# A nanobody against a transketolase C-terminal domain

The site on this bacterial transketolase C-terminal domain-containing protein posed a mixed chemical problem. Across the end of a helix and the loop beyond it, aromatic rings lay beside charged side chains and exposed backbone. A binder had to cover greasy surface without stranding polar groups.

Target sequence: MAEPIEIGKADVVRVGKDLTLIAYGAMVPRVVDAANKLADDGIEAEVIDLMTISPLDEDTIIQSVKKTGRAVVVHEASRSFGVGAELCARINDKAFFHLEAPVKRVTGYDIHPPFFAREQHYLPSVLRIYDEARETLSI

Starting nanobody (VHH): EVQLVESGGGLVQAGGSLGLSCSASGLISSESKMGWYRQAPGKQREFVARILNEDEIKYADTVKGRFTISRDNAKNTVYLQMNSLKPEDTAVYYCSSLSRDQRLYWGQGTLVTVSS

Backbone model:
Amino acid sequence: MAEPIEIGKADVVRVGKDLTLIAYGAMVPRVVDAANKLADDGIEAEVIDLMTISPLDEDTIIQSVKKTGRAVVVHEASRSFGVGAELCARINDKAFFHLEAPVKRVTGYDIHPPFFAREQHYLPSVLRIYDEARETLSI
Amino acid sequence: EVQLVESGGGLVQAGGSLGLSCSASGLISSESKMGWYRQAPGKQREFVARILNEDEIKYADTVKGRFTISRDNAKNTVYLQMNSLKPEDTAVYYCSSLSRDQRLYWGQGTLVTVSS
């Protein structure tokens, strides 16, 4: 009996001990690239891919955050806003005692408005993800 | 705005004891997590102890059995009783508070010097 993928399970793409980076969809490759930059600094980031086809795998997320003490949720701006807020609320509810720093959310550019038509301009950059991860570690 | 003020630091001989306190000047919810960190010269700030309530307390391995954190919510104060002090415990000790709404506050620090 083979089980290719459990429904509702997140994927731990990279194991780490220093912080947890949580992403889904188009953000996952950029988060992995940011984790590689962090590794060059000697920082071991855990990367969780939520997988976009399932209910939220709260248990995987909470277990990781209890281990690392620091969480960064990376998502597309308005399209993913509700999911990001839900993740932050669950982490704060279930892992609060273990947090070393506030839960950080990283979304699209903090720039003006919808006249930027190309979707790629609204996605968090690798450098911004990296910088925000470094910030939570310095707190 | 919340301000955290540490007190009780000073010079103490190795093997001695010292009690630190941290008072808050603003509203801090009883649901806020309080903690102690320390930073020795030339080193990164490191965790010492944290407390949410009587059942949720954690210590760094280097201080377990020697330090005790406690909290008096009525006085908005967290305490760190430090026993069996070692020269390695010499550092500036910082109080912290993290609320459930993600507000993080730090005190200005109090110096503890442990002489041999």

Residues are numbered sequentially along each chain, not by an antibody scheme. All structures and binding effects were computed, not measured, and may be mistaken. Each variant was built from and compared with the best design so far, called the template.

## CDR3 against the target loop

The first change was L98F, in CDR3, where the leucine had packed against the target's F96 and P102. The predicted effect was positive, and this variant became the template. The ring lay against target L99, A101 and P102, although binder L52 lost touch with F96 and binder L104 with P102. A broad, flat side chain probably covered this loop better.

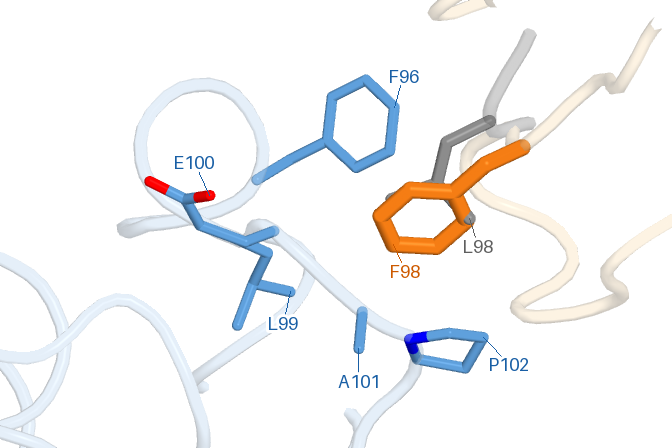
Binder L98F beside target F96 and L99 to P102, with the old side chain gray, the new one orange and target residues blue. Only one of the repeated predictions is pictured each time, with dashes for its possible hydrogen bonds; the discussion ignores those that don't recur across predictions.

F98A then cut the ring resting on target L99, A101 and P102 back to a methyl group. This variant ranked far lower, and phenylalanine stayed. No reliable binding pose emerged, suggesting that the interface depended on nonpolar bulk here.

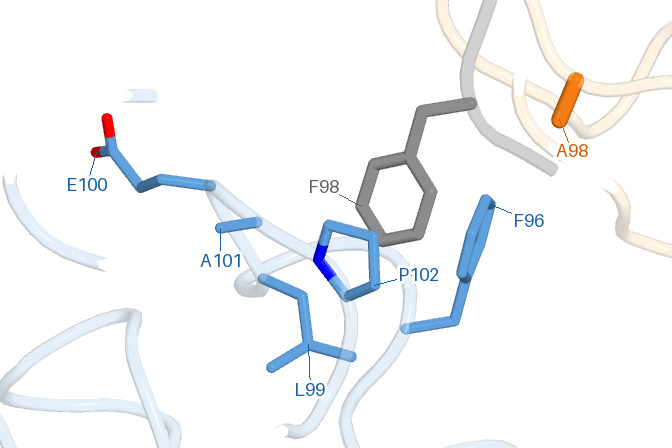
Binder F98A, laid onto the template's pose, near target F96 and L99 to P102.

## CDR1 and CDR2 around the target's phenylalanines

K33N+E56K altered both loops. In CDR1, K33 had packed on target F96 and F97 and hydrogen-bonded to their backbone and that of L99; in CDR2, E56 only grazed F97. The pair was predicted to stabilize the complex and was carried forward. N33 kept the F96 packing and the L99 bond, while K56 brushed F97 and H98. Binder R50 gained a bond to the backbone of target I139, though it and binder K58 now lay near the like-charged target R70. A compact polar group may have fitted position 33 better, but neither change was tested alone.

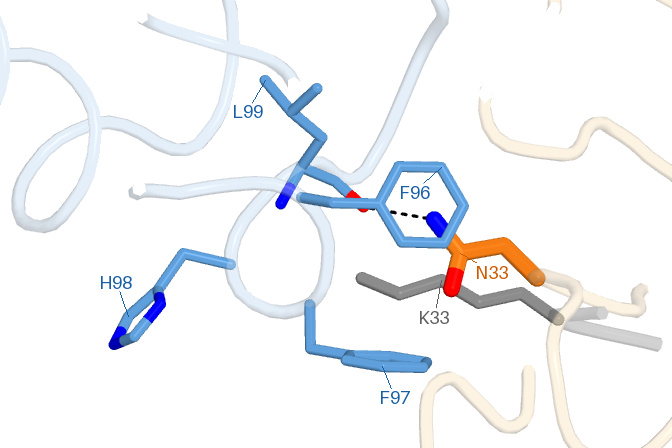
Binder K33N near target F96, F97, H98 and L99.

In L52G+I57T, the CDR2 leucine had been resting on target L99, whereas I57 had no lasting target contact. The variant underperformed badly in silico and was dropped. G52 scarcely reached target F97, and T57 stayed off the target. Lost leucine packing was a plausible cause, though either change could have disturbed the loop.

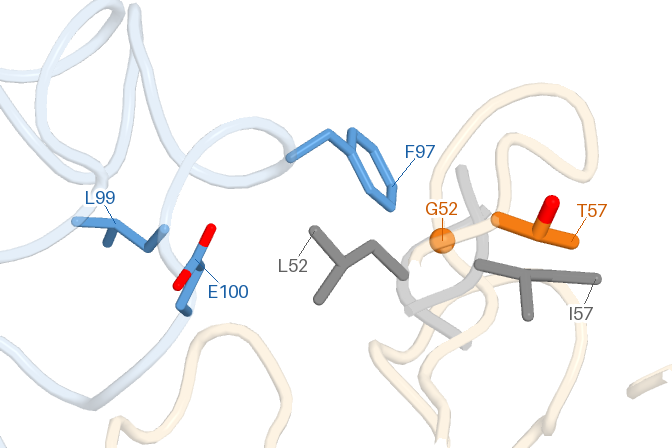
Binder L52G+I57T with target F97, L99 and E100.

Next came N33H+R50L. N33 had touched target F96 and bonded to the L99 backbone. R50, in CDR2, had packed on target E100 and bonded to the backbone of E100 and I139. The pair ranked worse and was not kept. H33 bonded to the backbone of F96 and L99 and packed on both phenylalanines, but L50 retained only the E100 packing. Losing arginine's hydrogen bonds may have outweighed any gain from histidine or from removing the charge near R70.

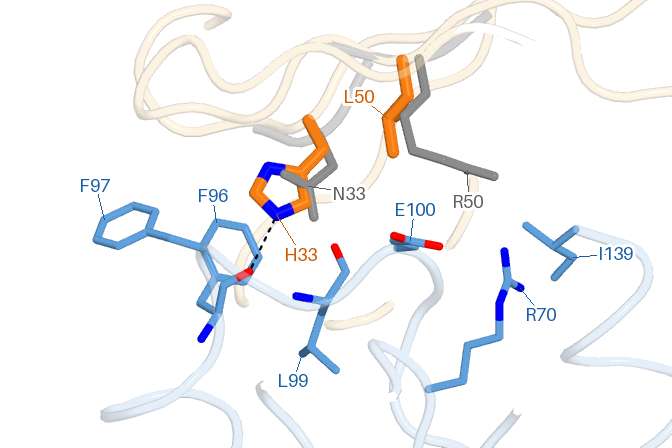
Binder N33H+R50L among target R70, F96, F97, L99, E100 and I139.

L52I+S99A replaced the leucine lying on target L99 and a CDR3 serine that skimmed target F96. The predicted effect was strongly negative, leaving the template in place. The variant had no dependable pose to inspect. Isoleucine branches closer to the backbone and alanine lacks serine's hydroxyl, so either might have upset a loop's shape.

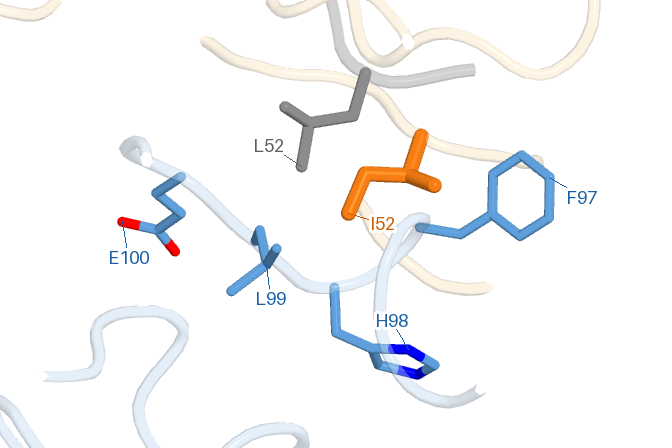
Binder L52I near target F97, H98, L99 and E100.

M34L+N53G involved a CDR1 methionine with no persistent target contact and a CDR2 asparagine at the fringe of target F97. This variant outperformed the template in silico and replaced it. L34 remained off the target, G53 still only grazed F97, and binder K58 was no longer close to target R70. Reduced repulsion or a more accommodating backbone might have helped, but the contacts offered no clear explanation.

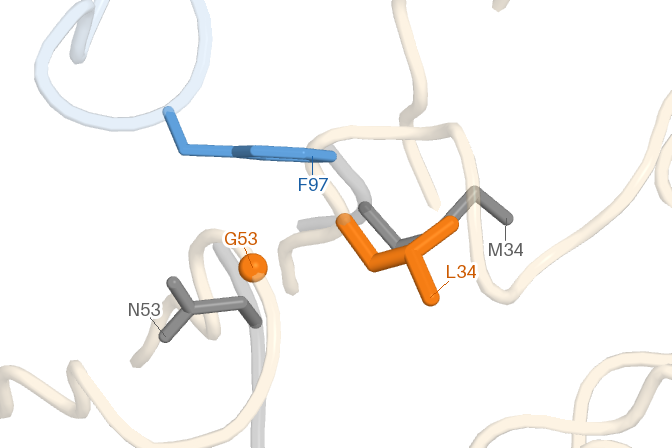
Binder M34L+N53G with target F97.

## CDR1 and CDR3 at the helix end

E31L changed a CDR1 glutamate that lightly touched target F96 and F97. It ranked higher, so leucine joined the template. L31 made equally faint contact, but its neighbors rearranged: binder S32 took over from N33 in packing on F96 and bonding to the backbone of F96 and L99. An uncharged residue beside the aromatic rings may have let the loop settle differently.

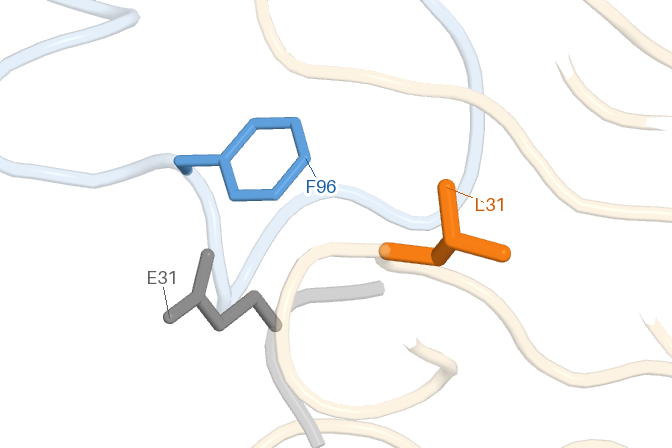
Binder E31L near target F96, with the old binder laid onto the new pose.

With L31K, that leucine at the edge of target F96 and F97 became a lysine. The change was predicted to destabilize the complex greatly, and leucine was retained. K31 packed on F97, yet binder S32 lost its contacts with F96 and L99, while N33 regained the L99 bond. Since both glutamate and lysine trailed leucine, charge of either sign seemed to suit this position poorly.

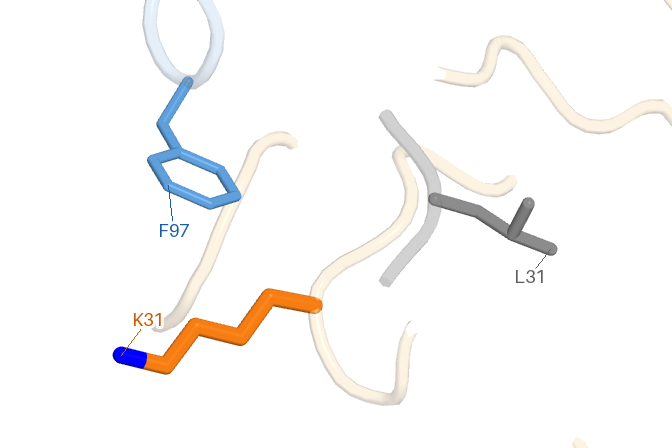
Binder L31K near target F97, with the old binder laid onto the new pose.

S29D+F98T combined a CDR1 serine that grazed target F97 with the CDR3 ring, which by now spanned target F96 and L99 through P102. The variant ranked far worse and was set aside. D29 had no stable target contact, and T98 hardly touched even F96. Given the earlier alanine result, loss of the ring was the likelier cause, although the aspartate could have contributed.

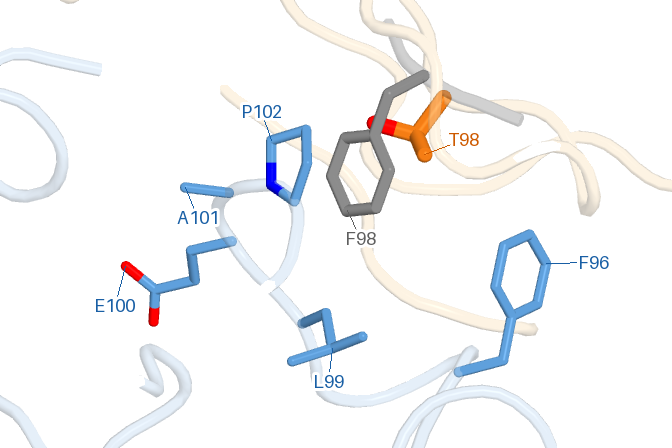
Binder F98T with target F96 and L99 to P102.

## CDR2 between F97 and E100

Before R50I+S99A, the arginine formed a salt bridge with target E100 and bonded to the I139 backbone, while the serine just brushed F96. The predicted effect was sharply negative, and neither change was kept. No credible pose was found. Isoleucine could not have supplied arginine's polar bonds, but S99A had also appeared in an earlier variant without a reliable pose, so the cause remained ambiguous.

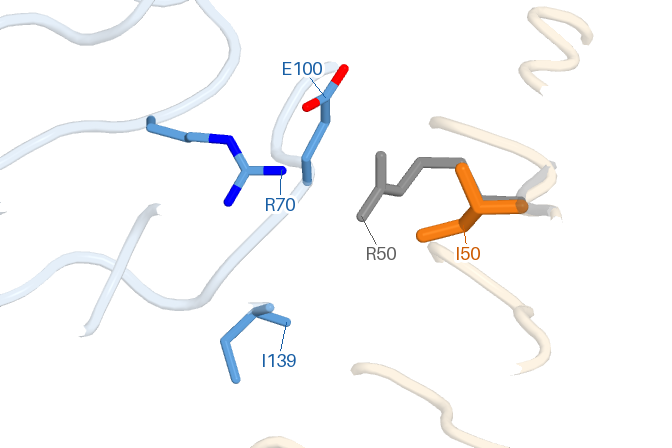
Binder R50I, laid onto the template's pose, near target R70, E100 and I139.

G53S added a side chain to a glycine whose backbone, in this template, hydrogen-bonded to the backbone of target F97. Serine ranked lower, and glycine stayed. S53 preserved the bond and added packing on F97, so the contacts did not account for the result. Perhaps the turn preferred backbone angles that glycine adopts most easily.

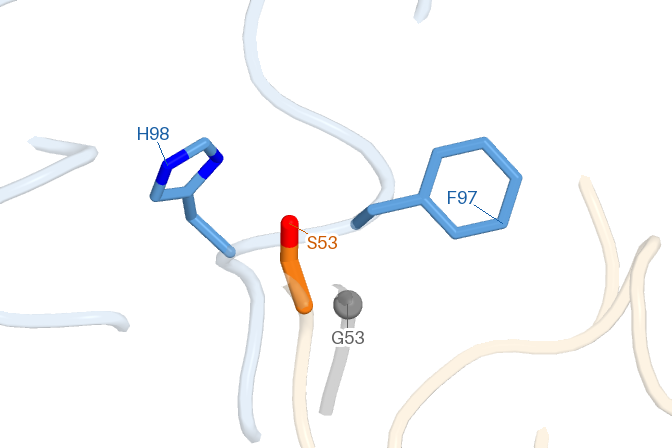
Binder G53S beside target F97 and H98.

## The flanks of the interface

S30W put a large ring in CDR1, where serine had only skimmed target F96 and F97. The variant underperformed in silico and was discarded. W30 found no consistent target contact, and binder S32 traded its F96 packing and its bonds to F96 and L99 for packing on F97. The bulk probably shifted the loop without providing anything in return.

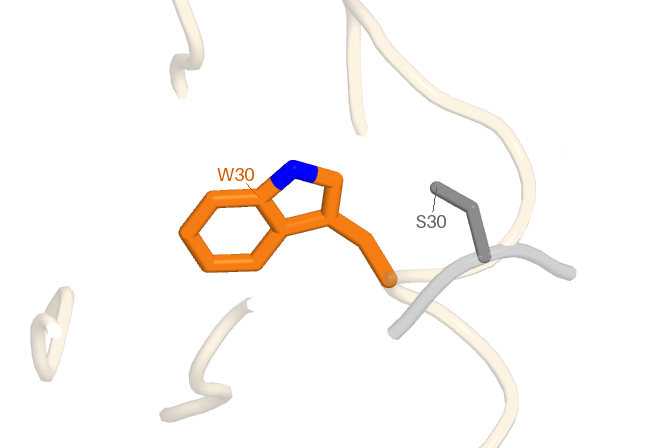
Binder S30W, with no target residue close enough to be drawn.

R100M altered a CDR3 arginine that packed on target F96 and hydrogen-bonded with target N92, both through its own backbone and to the backbone of N92. The predicted effect was about neutral, and the template kept arginine. M100 preserved the bond from its own backbone and packed on N92 and F96. A long side chain appeared to suffice, with or without charge.

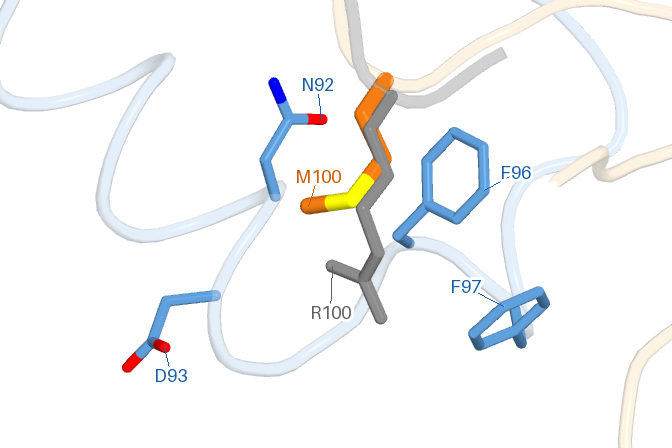
Binder R100M near target N92, D93, F96 and F97.

In N33R+L104Y, the asparagine had by this stage been packing on target E100 and bonding to its backbone, and the CDR3 leucine lay on target P102 and I139. The pair ranked much lower and was not adopted. R33 formed a salt bridge with E100 and bonded to the E100 and I139 backbone, but approached the positive target R70. Y104 kept leucine's packing and added a bond to the E100 backbone. Meanwhile, binder S32 lost its hydrogen bonds to F96 and L99, and framework Y37 left I139. Crowding and repulsion may have outweighed the new bonds, though the two changes could not be separated.

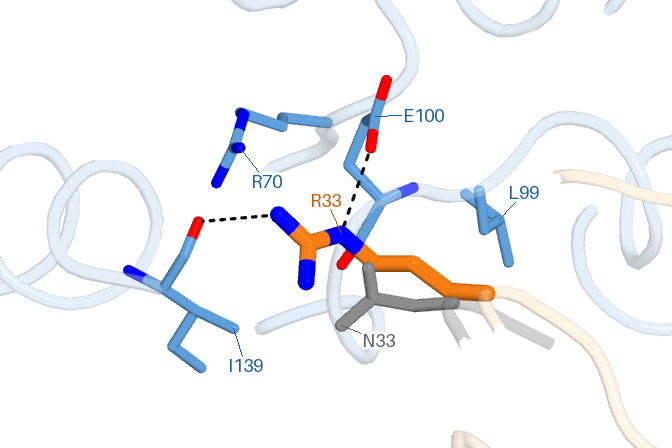
Binder N33R with target R70, L99, E100 and I139.

## The whole interface

The best design carried E31L+K33N+M34L+N53G+E56K+L98F. It ranked far higher than the starting nanobody, and its interface was predicted with confidence.

Final sequence: EVQLVESGGGLVQAGGSLGLSCSASGLISSLSNLGWYRQAPGKQREFVARILGEDKIKYADTVKGRFTISRDNAKNTVYLQMNSLKPEDTAVYYCSSFSRDQRLYWGQGTLVTVSS

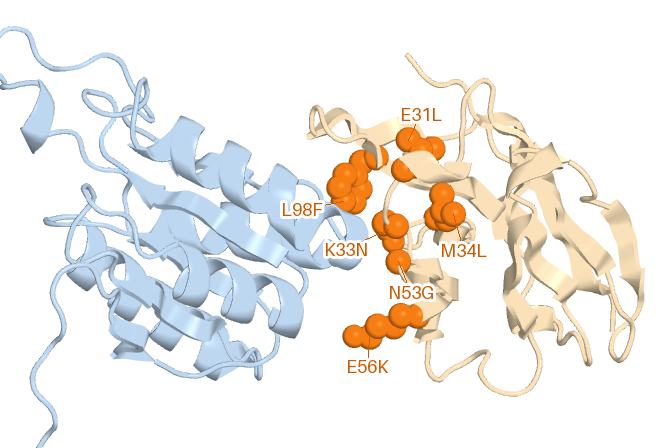
The final complex, with the target pale blue, the binder pale orange and side chains that differ from the start as orange spheres.

The predictions favored an aromatic ring at binder position 98, covering target F96 and L99 through P102. Beside the target's phenylalanines, they favored nonpolar leucine at 31, glycine at 53, and a CDR1 shape that let S32 bond to the backbone of F96 and L99. Around target E100, the preferred set was compact N33, L52 for packing and R50 for a salt bridge, although these were only varied alongside other changes.

Binder Q102 bonded to target N92 and V103, while binder L104 and Y37 covered I139. Position 100 accepted either long side chain tried.

The predictions argued against small residues at 98, charge at 31 and tryptophan at 30, and less conclusively against S99A or another arginine near target R70. Extra contacts were not enough when they came with the loss of existing bonds to the target's backbone.